# Fitting a nanobody to a mycobacterial ArsR regulator

The nanobody covers a surface of helices, strands and loops on an ArsR family transcriptional regulator from Mycobacterium asiaticum. This surface includes a glutamate-bearing helix near the C terminus, a nearby proline-containing loop and a run of serines. All structures and binding outcomes here are computational predictions rather than experimental measurements.

Target sequence: MGGVTAGYSERGWTFLTNHGHVLLCVSSSAPMTARELSLRIGITERSVQAILADLTDEGYLIKSKDGRRNVYTLNPQGKLRHPLEAGHTVGELIEALS

Starting nanobody: EVQLLESGGGLVQAGDSLRLSCAASGRTDLLFKMGWFRQAPGKEREFVAAIGLYLGRTYYADSVKGRFTISRDNAKNTVYLQMNSLKPEDTAIYYCAASSLVSLDRDFTEGDFQYWGQGTQVTVSS

Computed backbone of the complex, before any changes:
Amino acid sequence: MGGVTAGYSERGWTFLTNHGHVLLCVSSSAPMTARELSLRIGITERSVQAILADLTDEGYLIKSKDGRRNVYTLNPQGKLRHPLEAGHTVGELIEALS
Amino acid sequence: EVQLLESGGGLVQAGDSLRLSCAASGRTDLLFKMGWFRQAPGKEREFVAAIGLYLGRTYYADSVKGRFTISRDNAKNTVYLQMNSLKPEDTAIYYCAASSLVSLDRDFTEGDFQYWGQGTQVTVSS
């Protein structure tokens, strides 16, 4: 079981979707541009923008402006969407991983 | 905006206990965690304890583990710091802090908290 202590493999699957990865990054203390999110998560900027739109449209992110920049803040009270995740919030998910 | 109001500071003797309270008001629906920092004269502000507002996970500086307990009352948007077995080295201004952000590195620094109280003085005499 050499992989038990090896940590994350970049070529394997992950437990979270990229929507979850964007939530984690956006909730961090340092704001990130779409390009920075793209590089950090390993997906295209177009995909990042689509995910930000999804999360904003469903009320998981609150979009605002800081000058000319879009700024996103987490709504930690947003409920998880899958029936298996019922009764839990994004705040619980993010707290568990941070 | 979020406002934080500390109470419960004072002068005590070594070995005594003291309980600090911090009431949050305003846009508390966006808060993710709350905690306590302290600053002794001539020193940098340092982390003491924090609690996550969704799972209730607690975190402590090594210097206070086993002596201090952080807790919360969600109905009142209030966190408490129970300080037992106080030592003269615990003398400081204690600040309540709150955050709507997370720290990905698990090191709790001033930059991880966006909202701060005015502070309450704790003095422990020998």

Numbering is sequential along each chain, and residues belong to the nanobody unless assigned to the target. Each design modifies the baseline, the best sequence so far, within its binding loops, CDR1 to CDR3.

## L53N + R57S

L53N + R57S leaves the modelled interaction about the same, and neither change is kept. In CDR2, N53 gains a backbone hydrogen bond to target E95. S57 adds a bond to that glutamate but loses arginine's bond to the backbone of target A96, so gains and losses may cancel.

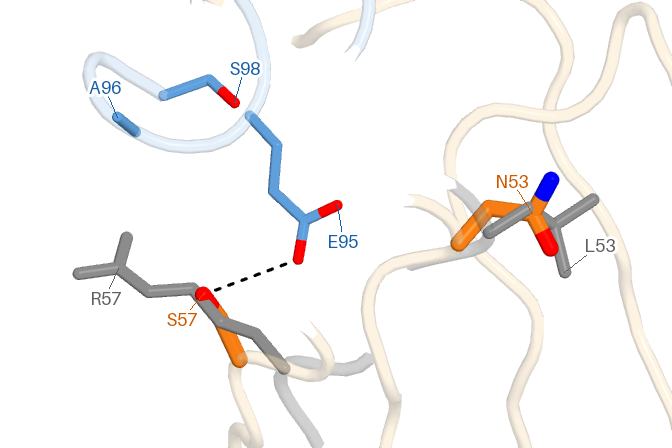
L53N and R57S near target E95, A96 and S98, with old side chains gray, new ones orange and target residues blue. Only one of the repeated predictions is pictured each time, with dashes for its possible hydrogen bonds; a bond that most other predictions lack is treated as absent in the text.

## L55I + L101F

With L55I + L101F, the calculation shows no real preference, and the baseline stands. Isoleucine preserves leucine's contacts with target E92, E95 and A96. In CDR3, the larger F101 reaches target S28 as well as S29. Neither this nor new hydrogen bonds from Y54 and R57 bring a net benefit.

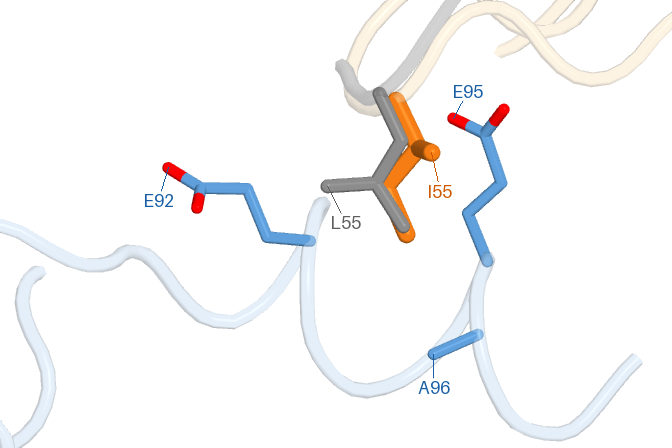
L55I beside target E92, E95 and A96.

## L101N + V102L

L101N + V102L makes little difference to the modelled interaction and is set aside. N101 still touches target S29. L102 keeps a backbone hydrogen bond with target S27 but loses the one with S29, a loss this design apparently tolerates.

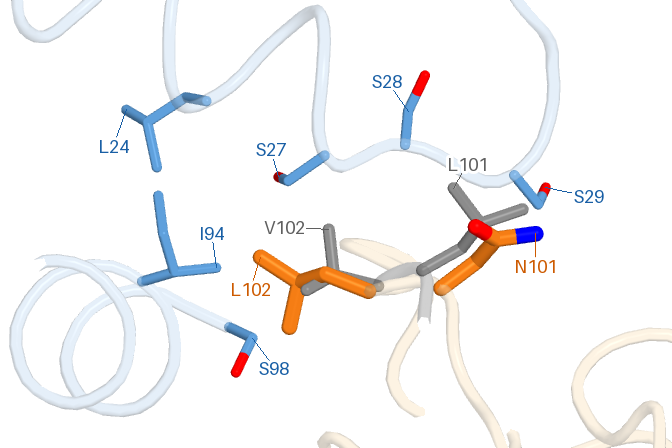
L101N and V102L with target S27, S28, S29, I94 and S98.

## Y54W + L101R

With Y54W + L101R, the modelled interaction gets stronger, and this design becomes the baseline. Tryptophan's broader ring retains target P76, G91 and E92 while adding packing against Q77 and E95. R101 lies against target S28 and S29, and L53 gains a backbone hydrogen bond to target E95. Wider coverage may explain the gain, but neither change can be credited alone.

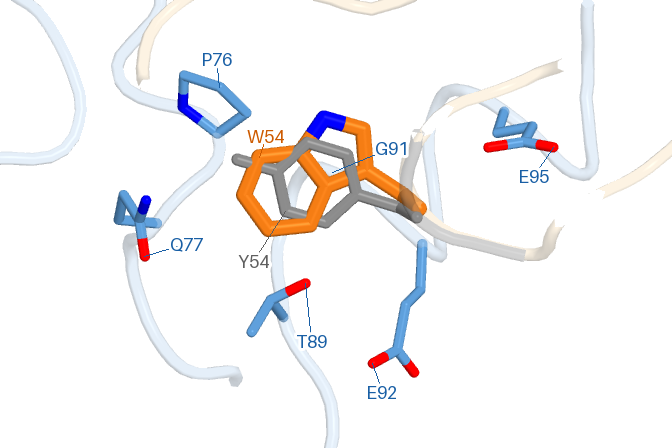
Y54W among target P76, Q77, G91, E92 and E95.

## W54K + R57H

W54K + R57H is strongly disfavored by the calculation and discarded. No reliable bound arrangement emerges, so the new contacts are unknown. Despite the target's nearby glutamates, lysine may be a poor substitute for a broad ring, and histidine may not reach target A96 as arginine does.

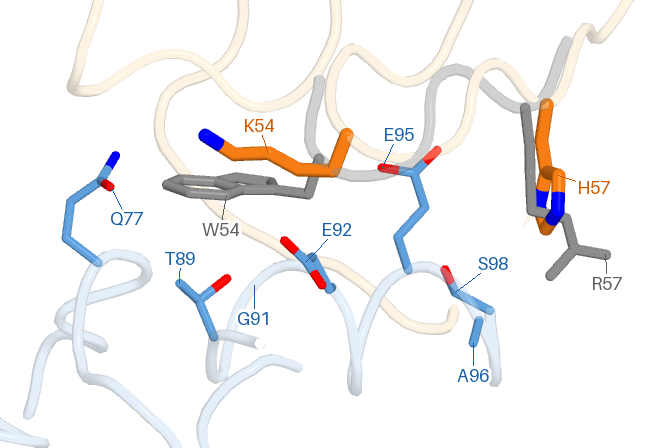
W54K and R57H with target Q77, G91, E92, E95 and A96.

## D29S + L104I

D29S + L104I weakens the modelled interaction, so the baseline holds. Position 29 in CDR1 only grazes target P76 and Q77 with either side chain. L104 rests on target L24 and S28, whereas I104 retains only L24, suggesting that branching nearer the backbone fits less well.

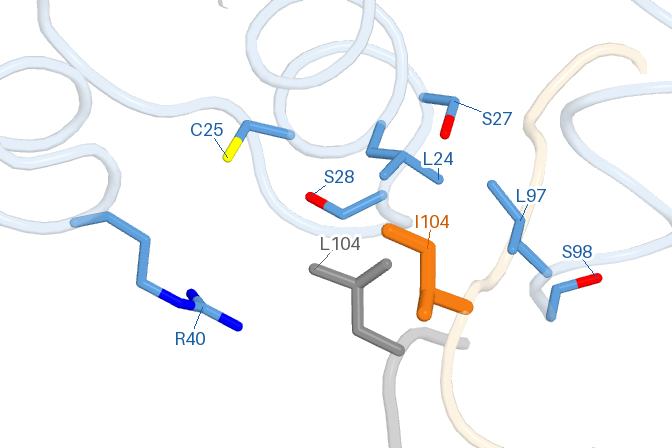
L104I near target L24, S27 and S28.

## D29P + S103R

The calculation disfavors D29P + S103R, and both changes are dropped. P29 makes no consistent target contact. R103 presses against target S29, but V102 loses its backbone bond to that serine and its packing on target S27, while L104 leaves target S28. The long arginine may unsettle its CDR3 neighbours, although proline could also contribute.

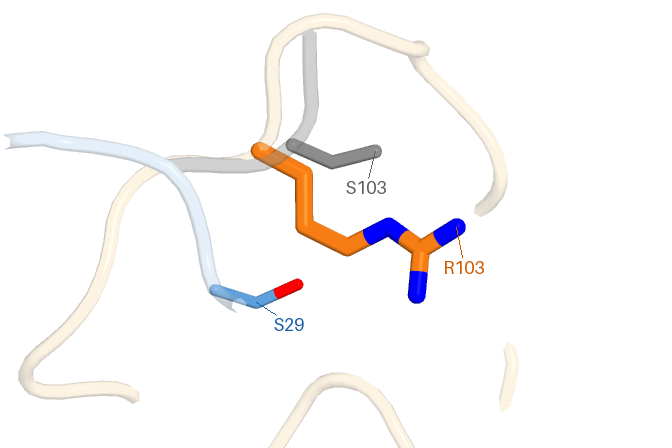
S103R beside target S29.

## D29S + L55V

After D29S + L55V, the modelled interaction is weaker, and the baseline stays. Position 29 remains peripheral. The shorter V55 holds target E92 and E95 but no longer reaches A96. Lost packing is a plausible cause, yet D29S appears in two disfavored designs and may carry its own cost.

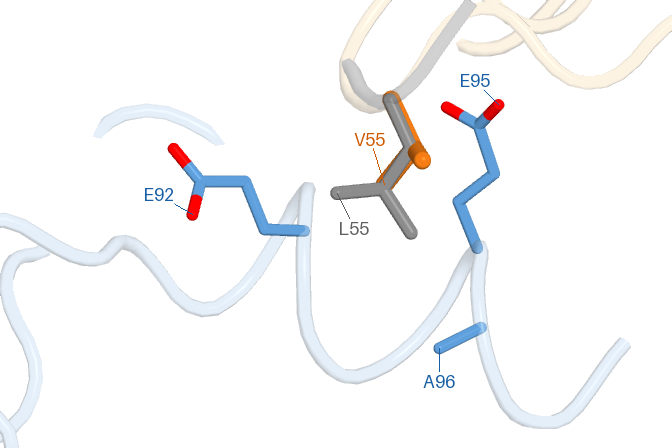
L55V alongside target E92, E95 and A96.

## W54Y + L55H

W54Y + L55H makes the modelled interaction far weaker and is rejected. The nanobody cannot be placed with confidence. Because earlier designs accommodate Y54, suspicion falls on H55, whose polar ring may not fit where leucine meets target E92, E95 and A96.

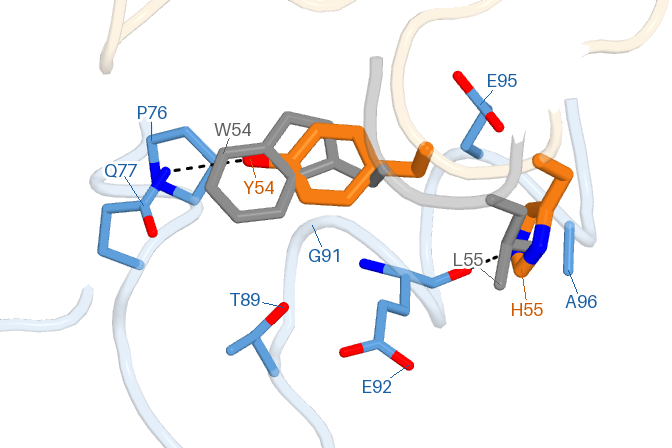
W54Y and L55H with target P76, G91, E92, E95 and A96.

## G52K + V102Y

G52K + V102Y is heavily disfavored by the calculation and goes no further. The complex is too uncertain to interpret. In the baseline, G52 sits near target E95, and V102 nestles among target S27, I94 and S98. A much larger side chain could crowd either site.

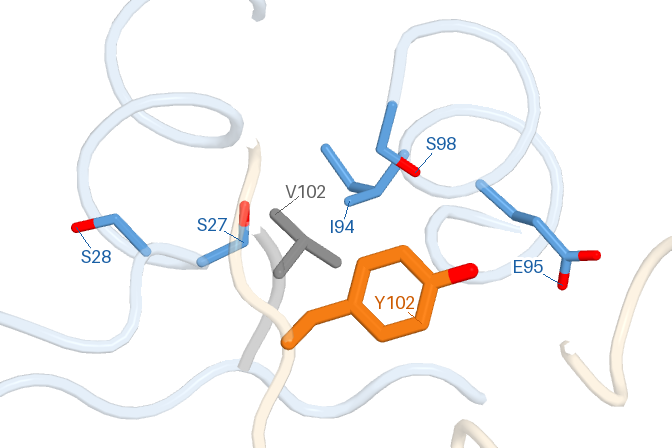
V102Y with target S27, S28, I94, E95 and S98.

## F32E + Y59F

With F32E + Y59F, the modelled interaction gets weaker, and neither change is retained. F32 covers a nonpolar patch formed by target L74, P76, G91 and I94, whereas E32 merely brushes target E95. A carboxylate probably suits this patch poorly. W54 trades target Q77 and E92 for L74 and I94, and position 59 loses its marginal contact.

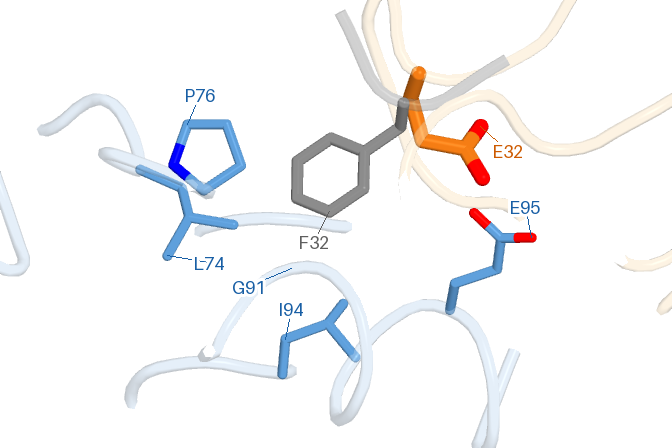
F32E near target L74, P76, G91, I94 and E95.

## F32L + W54Y

F32L + W54Y is favored by the calculation and becomes the baseline, with R101 retained. L32 keeps target L74 and P76 but gives up G91 and I94. The restored Y54 covers target P76, G91 and E92, and R101 adds packing against target S27. Both changed residues touch less of the target, so their contacts alone do not explain the gain.

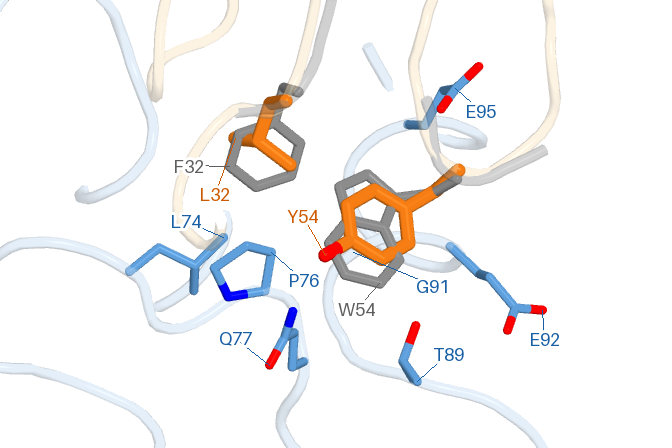
F32L and W54Y among target L74, P76, G91, E92 and E95.

## L32R + Y54R

L32R + Y54R greatly weakens the modelled interaction and is not adopted. No dependable binding geometry remains. Both baseline residues rest against target P76, and two charged side chains are probably costly to bury around that nonpolar ring.

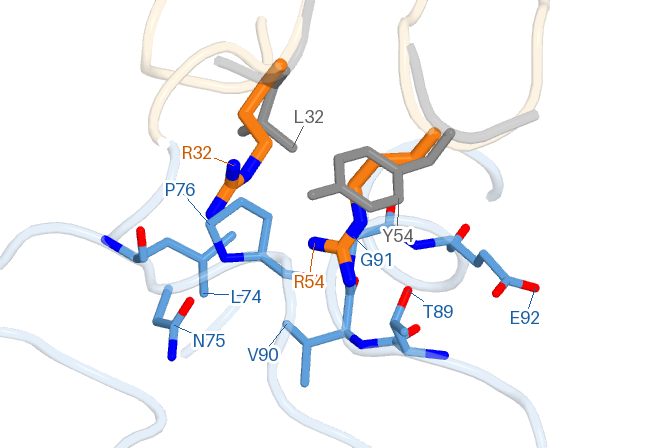
L32R and Y54R overlaid on the baseline pose, near target L74, P76, G91 and E92.

## R57N + S103N

R57N + S103N is roughly neutral in the calculation, leaving the baseline in place. N57 loses the bond to target A96 but keeps its backbone bond to target E95, as serine does, suggesting that this side chain is replaceable. N103 only skims target S98.

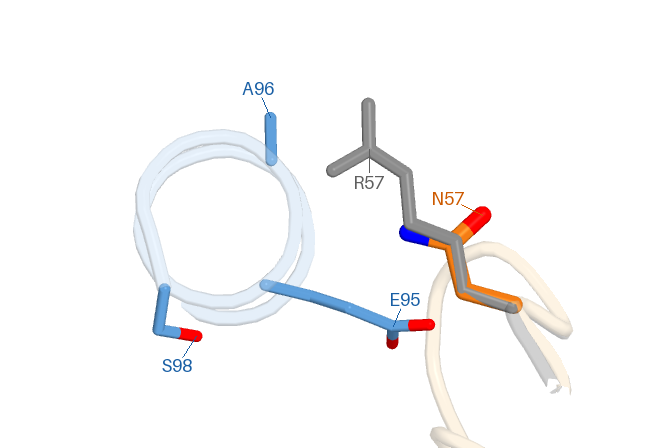
R57N beside target E95, A96 and S98.

## G56N + D112A

With G56N + D112A, the modelled interaction is essentially unchanged, and the pair is not kept. N56 preserves glycine's backbone bond to target E95. A112 loses aspartate's hydrogen bond to target S29, but the V102 backbone gains one to that serine, perhaps compensating.

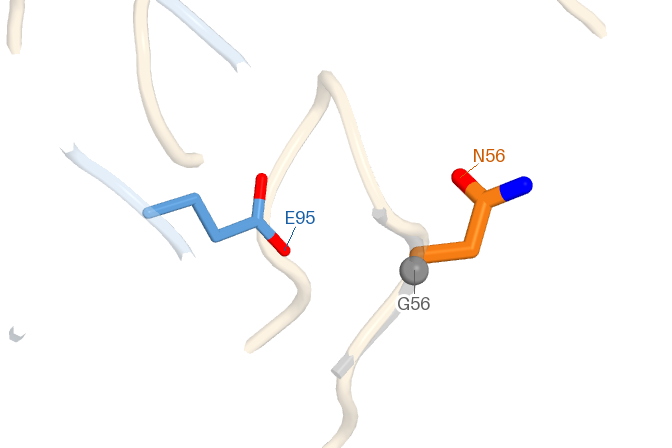
G56N next to target E95.

## K33L + F108Y

K33L + F108Y strengthens the modelled interaction, and both changes are kept. Neither position consistently touches the target before or after. Elsewhere, V102 gains a backbone hydrogen bond to target S29 and loses packing against target I94. An indirect effect on loop shape is possible, but the contacts leave the cause unresolved.

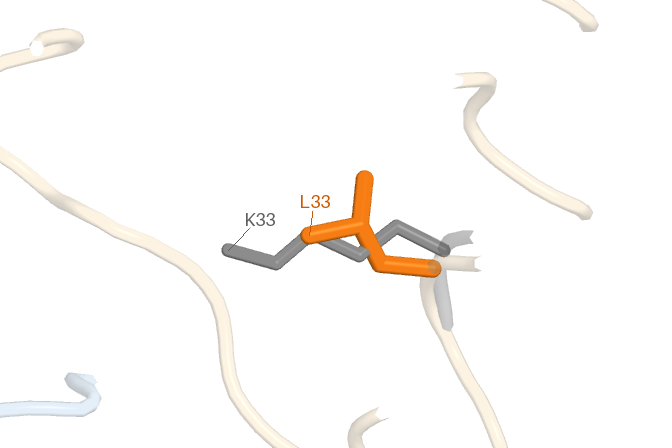
K33L, with no target residue close enough to be drawn.

## F32L + K33L + L101R + F108Y in the complex

The best design carries F32L + K33L + L101R + F108Y. Its interface is confidently predicted, and its modelled interaction is far stronger than the starting nanobody's.

Final nanobody: EVQLLESGGGLVQAGDSLRLSCAASGRTDLLLLMGWFRQAPGKEREFVAAIGLYLGRTYYADSVKGRFTISRDNAKNTVYLQMNSLKPEDTAIYYCAASSRVSLDRDYTEGDFQYWGQGTQVTVSS

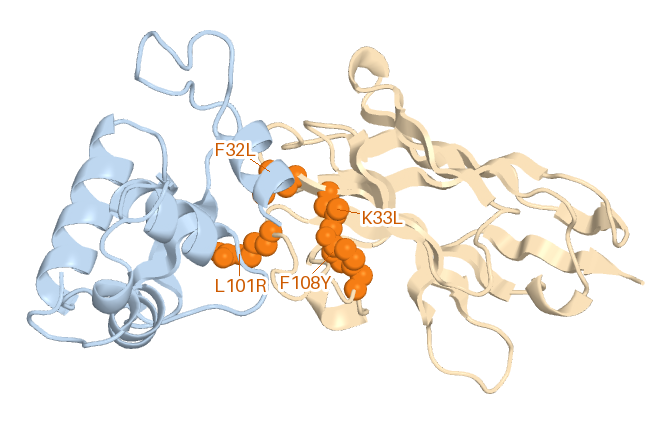
The whole final complex, with the target pale blue, the nanobody pale orange and side chains that differ from the start as orange spheres.

## What this target wants from a binder

The predictions favor a CDR2 whose backbone, from positions 53 to 57, hydrogen bonds to target E95. Beside it, they favor nonpolar L32 against target L74 and P76, an aromatic ring at 54, and leucine or isoleucine at 55 to reach target A96.

In CDR3, the favored arrangement grips the target's serines. A modest aliphatic residue at 102 pairs its backbone with theirs, and L104 covers target L24 and S28. Long hydrogen-bond donors complete the final model: R101 reaches the backbone of target V26, S28 and Y72, and R106 that of target L97 and S98.

The predictions argue against charge at 32 or 54, histidine or valine at 55, large residues at 52, 102 or 103, isoleucine at 104, and replacing D29. Because the changes come in pairs, each of these cautions remains an inference.